The target was an AMP-binding enzyme C-terminal domain-containing protein from Bilateria, possibly just one domain of it. Its site comprised a strand near the C-terminus and the neighboring hydrophobic side chains and loops.

Target sequence: MLKVDYHDAVFVVGALDETLILRGMRYHPIDIENSVMRAHKRIAECAVFTWTNLLVVVAELDGPETEALDLVALITNTVLEEHHLIVGIVVIADPGTVPINSRGEKQRMHLRDGFLADQLDPIYVAYNM

Starting 65-residue minibinder: PVHIILNGRIIGEFERADLREFNKAIERVAETFSGSPEELRRRMSETLQPLSKEILERERRRRNQ

The binder's first strand paired with target I123, V125 and Y127. Its first helix lay against target W51, F115 and Y127, and its second reached target R23 and M129. All structures and changes in binding described here were computed, not measured.

The first mutant, N7M/R16N/R41V/M44Y, was predicted to bind worse. Y44 gained hydrogen bonds to target T52, but N16 lost the bond to the target's L120 backbone, and V41 no longer reached target I86. Shortening the arginines may have cost more than the tyrosine offered.

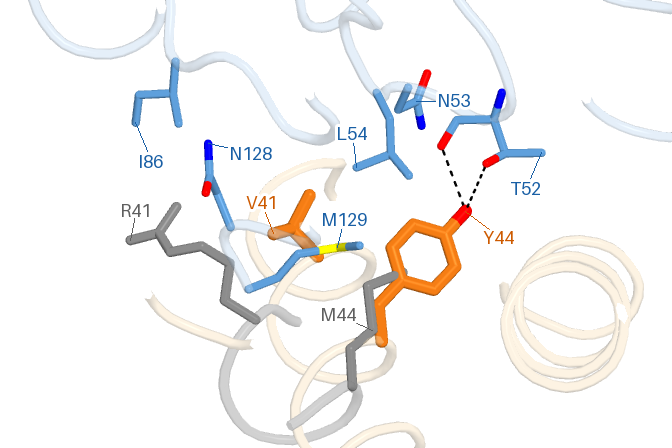
M44Y and R41V near target T52, L54 and M129, with old side chains gray, new ones orange and target residues blue. The close-ups each come from a single predicted structure, whose polar contacts are dashed; a bond that most other predictions lack is treated as absent in the text.

V2I/H3R/P37E/S45A was predicted to strengthen binding and became the working design. R3 kept its strand pairing and formed a salt bridge with target E65, while E37 formed another with target R23. These complementary charges plausibly outweighed the lost hydrogen bonds, including that from S45 to the target's M129 backbone.

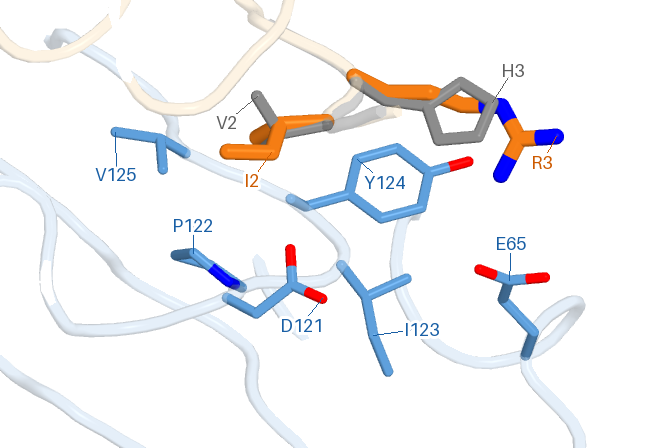
H3R and V2I near target E65, P122 and Y124.

Adding I5L/A17S improved predicted binding again, and both edits were carried forward. Like isoleucine, L5 nestled against target L69, Y124 and A126, while residue 17 still only grazed target D118. R3 lost its salt bridge, so the contacts offered no clear explanation for the gain.

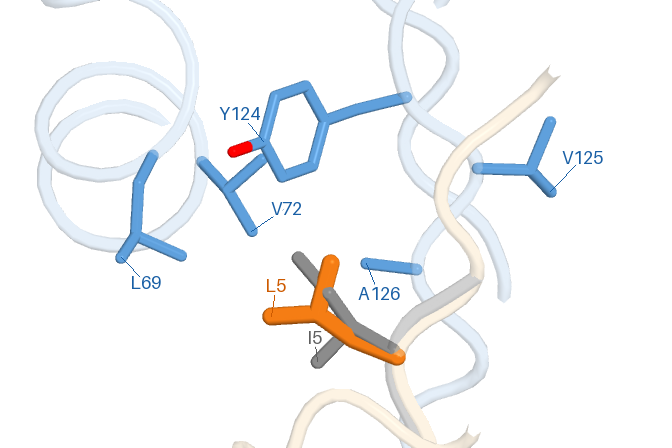
I5L beside target L69, Y124 and A126.

I4R/L19K/E27L/E37Y was computed to be strongly unfavorable. K19 gave up leucine's packing against target F115, P122 and V125 for polar contacts, including a salt bridge to target D118. R4 scarcely reached target Y127, and Y37 lost the charge pairing with target R23. Putting charges into hydrophobic positions probably contributed.

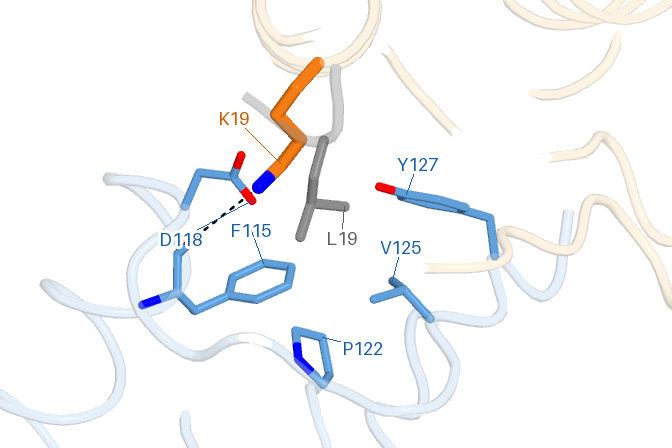
L19K among target F115, D118, P122 and V125.

The L5F/N7S/E37A/R41T mutant was expected to be a much weaker binder. Strand pairing survived, and F5 touched the same residues as leucine, but S7 lost packing against target M129 and A37 could not form the salt bridge to target R23. Those losses, or an awkward fit of the larger ring, may have been responsible.

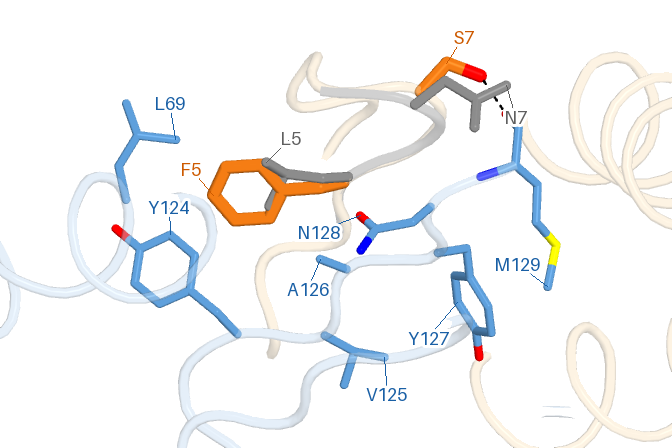
L5F and N7S near target L69, Y124, Y127 and M129.

Predicted binding was sharply reduced by N23L/I26V/E37D/S52G. L23 still lay against target W51, F115 and L116 but lacked the amide that had hydrogen-bonded to target Y127. V26 kept its partners and D37 its salt bridge. The missing hydrogen bond was one suspect, along with glycine loosening the second helix.

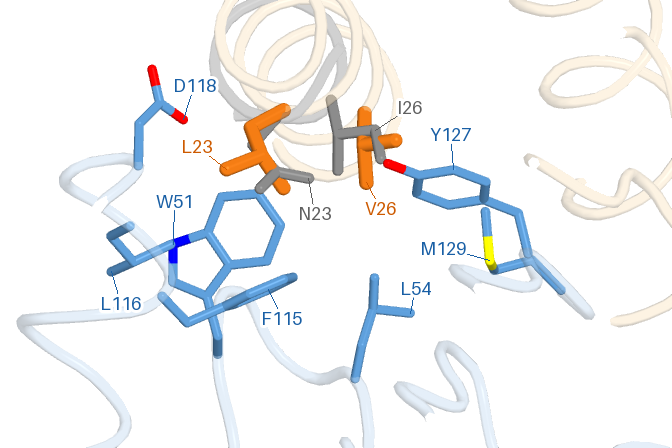
N23L and I26V near target W51, F115 and Y127.

F14Y/I26V/F33V/L48V was predicted to bind far worse. The shorter V26 lost target M129, and both V48 and the unedited F22 lost target Y127. Residues 14 and 33 had no lasting target contact, so the likelier cause was thinner packing around the target's tyrosine and methionine.

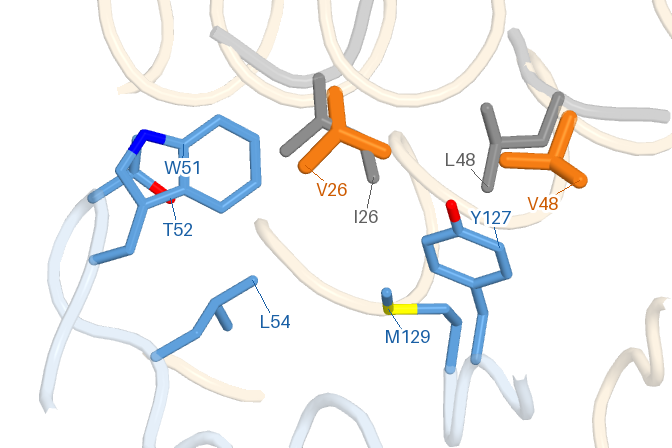
I26V and L48V near target W51, Y127 and M129.

The pair E37D/R41N was computed to be unfavorable. D37 retained the salt bridge to target R23, and N41 still touched target M129, although L6 no longer did. Both new side chains had less reach, but such similar contacts did little to explain the decline.

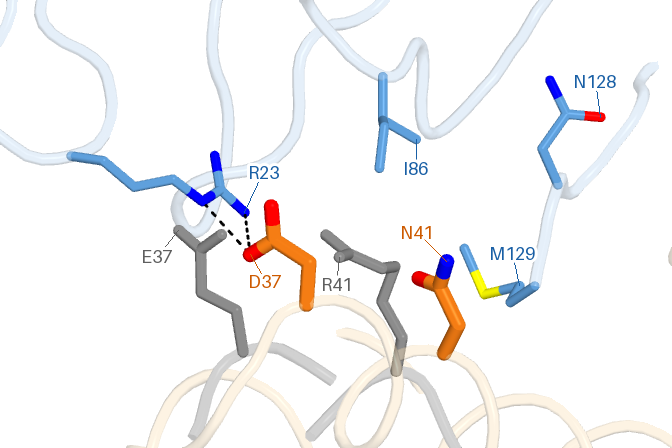
R41N and E37D near target R23, I86 and M129.

With F33V/Q49E, predicted binding was essentially unchanged, and the working design stayed as it was. Neither position engaged the target steadily before or after, which probably explained the tolerance for a smaller side chain and a new charge.

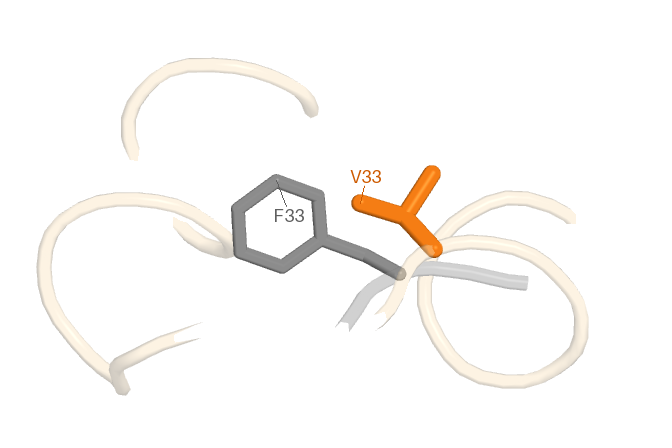
F33V, with no target residue close enough to draw.

L5I/L19M/F22V/A45E was predicted to weaken binding greatly. The backbone of residue 5 now paired with target Y127 and M129 instead of V125 and Y127, and M19 left its hydrophobic patch for target D118. Isoleucine had supported the original pairing in the starting design, so the slip probably involved the accompanying helix edits.

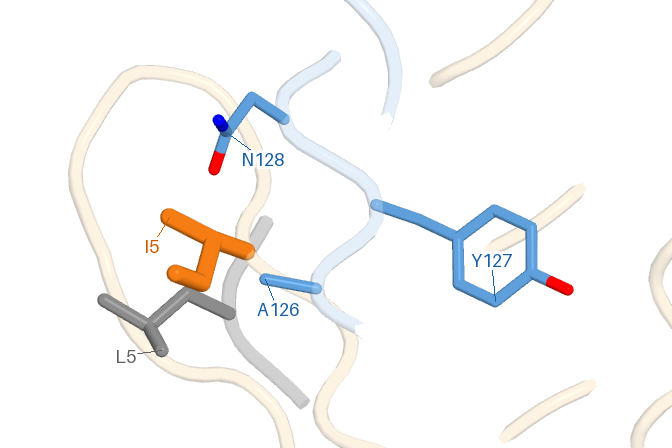
L5I near target A126, Y127 and N128, with the old binder laid onto the new pose.

D18E/R28H left predicted binding about the same and was not retained. Both positions lay in the first helix without persistent target contacts, so their chemistry seemed to matter little to the interface.

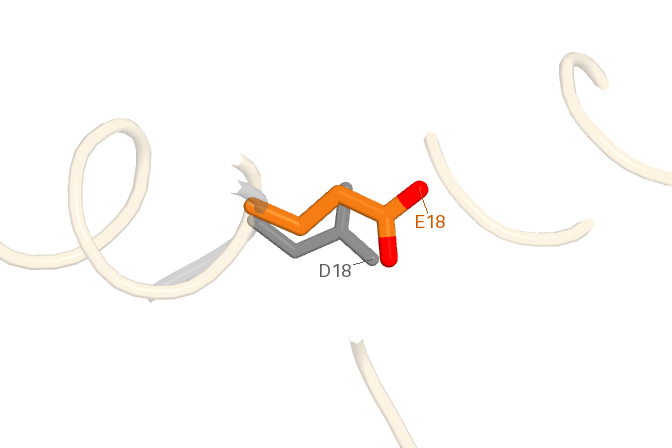
D18E, with no target residue near enough to show.

L5A/N7Y/L19Y/L48Q was expected to be a far weaker binder. No reliable pose emerged, so new contacts could not be assigned. The replaced leucines had packed against target L69, F115 and Y127, respectively, and losing them together may have undermined the strand and both helices.

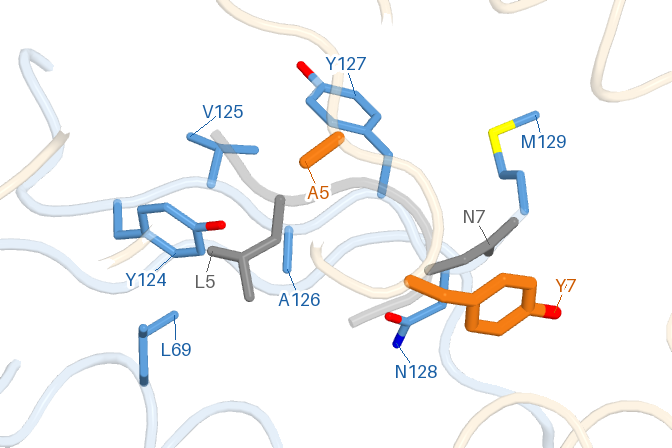
L5A and N7Y, shown with target L69, Y124, Y127 and M129.

L48V/K53P was computed to be highly unfavorable. V48 still touched target Y127, and residue 53 remained off the interface. The contacts did not account for the drop, but proline, which cannot donate a backbone hydrogen bond, may have disrupted the second helix.

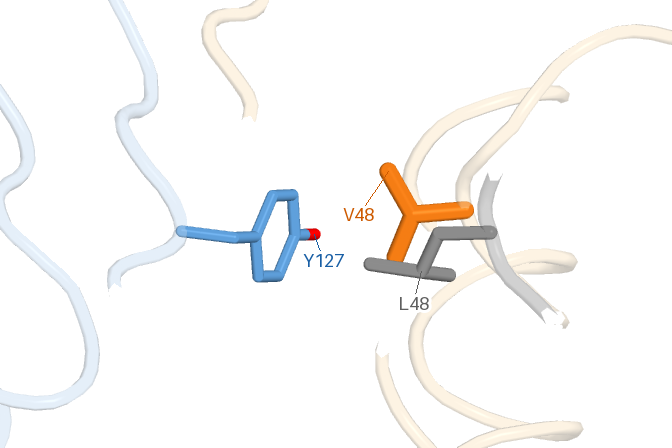
L48V beside target Y127.

For F22L/I26V/E38A/M44R, predicted binding was greatly reduced. L22 only brushed target Y127, where phenylalanine had packed, while V26 kept its partners. R44 hydrogen-bonded to target T52, as Y44 had earlier, but A30 lost its contact there. The new polar bonds apparently could not offset poorer hydrophobic packing.

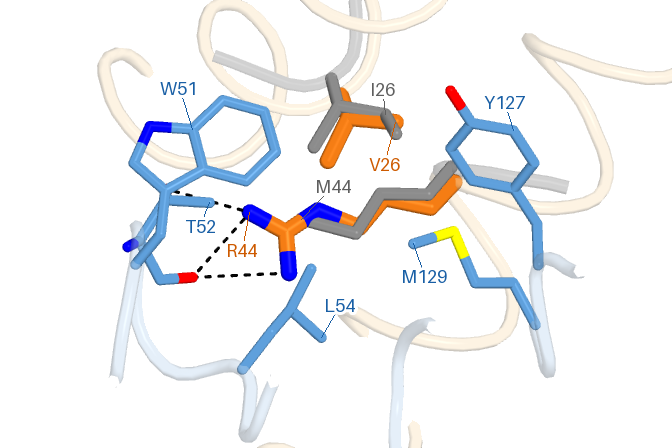
I26V and M44R near target W51, T52, L54 and M129.

F14Y/L48V was computed to be roughly neutral and was not carried forward. Y14 made no stable target contact, and V48 exchanged packing against target Y127 for a glancing touch on target M129. This suggested that the earlier losses involving L48V depended on its companions, such as I26V or K53P.

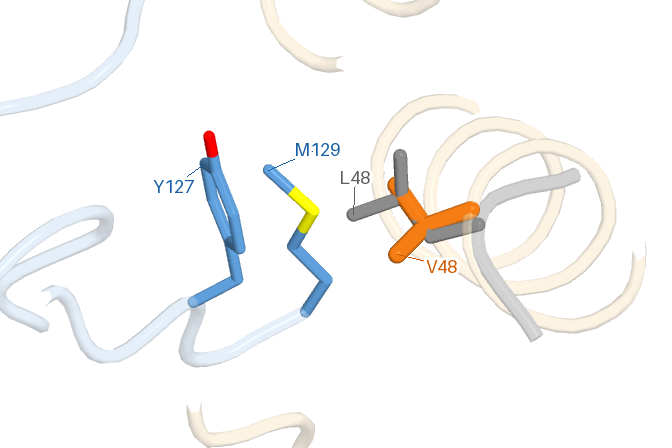
L48V near target Y127 and M129.

The I2Q/L5M/L6G/N7H mutant was predicted to bind much worse. The pose shifted and the strand pairing rearranged, with R3 now bonded to target M129 and H7 to target V125. Q2 lost target P122 and Y124, and M5 left the patch around target L69. The original side chains had probably helped hold the strand in register.

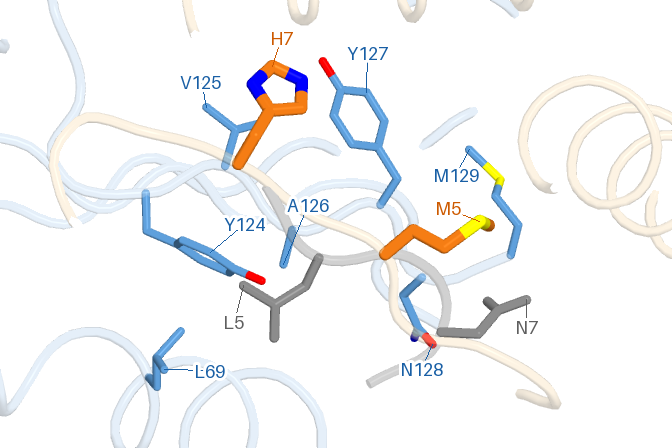
L5M and N7H near target L69, V125, Y127 and M129.

I4G/L5A/N7R/R20L was predicted to weaken binding severely. The binder moved again: A5 lost its packing and backbone bonds, R7 hardly met target Y127, and L20 gave up the salt bridge to target D118. Glycine and alanine offer little packing surface and favor strands poorly, which likely weakened the pairing.

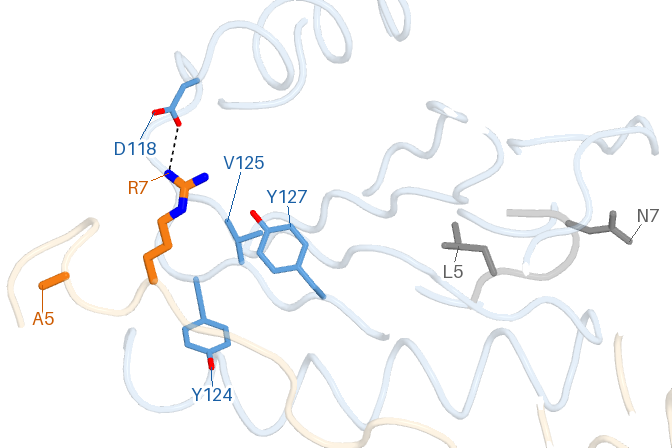
L5A and N7R near target Y124, V125 and Y127, with the old binder laid onto the new pose.

R3W/I26Y/E27Y/A45W was computed to be very unfavorable. W3 preserved the strand pairing, Y26 reached further to target L54, G88 and I89, and Y27 settled against target W51 and T52. However, W45 found no steady partner, L19 lost target F115 and N23 lost target L116. The added bulk may have levered the first helix off that patch.

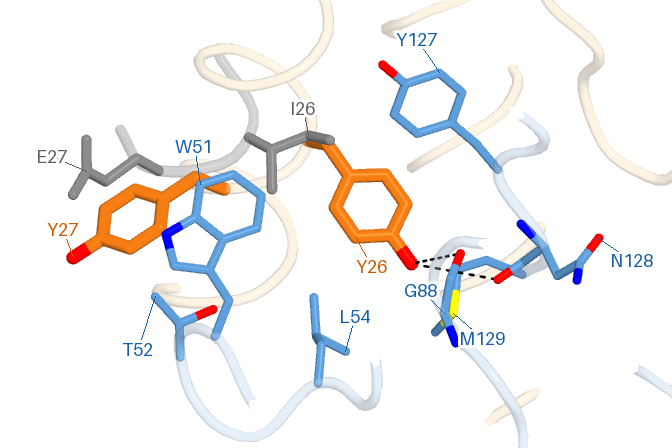
I26Y and E27Y near target W51, T52, L54 and G88.

The best design overall came from the third mutant. It carried V2I, H3R, I5L, A17S, P37E and S45A, and was predicted to bind better than the start, with a confidently modelled interface.

Final sequence: PIRILLNGRIIGEFERSDLREFNKAIERVAETFSGSEEELRRRMAETLQPLSKEILERERRRRNQ

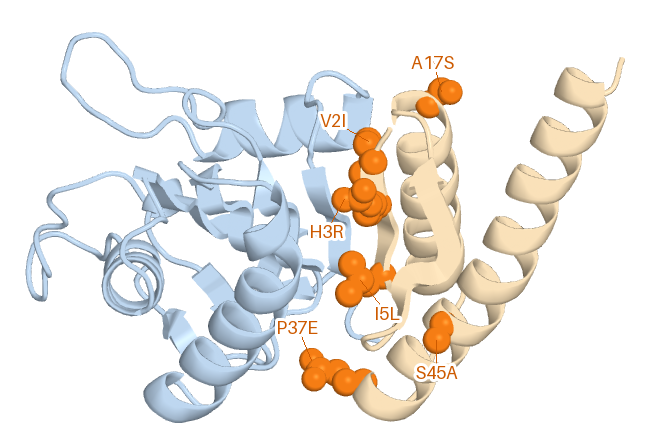
The whole final complex, with the target pale blue, the binder pale orange and side chains that differ from the start as orange spheres.

Taken together, the predictions favored a binder strand paired with target I123, V125 and Y127, with hydrophobic side chains at binder positions 2 and 4, leucine at 5 and asparagine at 7. In the first helix they favored aliphatic L19 against target F115, P122 and V125, with aromatic F22, hydrogen-bonding N23 and medium-sized I26 around target Y127. At the edges they favored complementary charges, R20 for target D118 and E37 for target R23, with the long R41 and M44 against target M129. Because edits came in groups, these individual preferences remained inferences. The predictions argued against glycine or alanine in the pairing strand, charge at positions 4 and 19, shrinking F22, making I26 smaller or much bulkier, and placing helix breakers in the second helix, even away from the interface.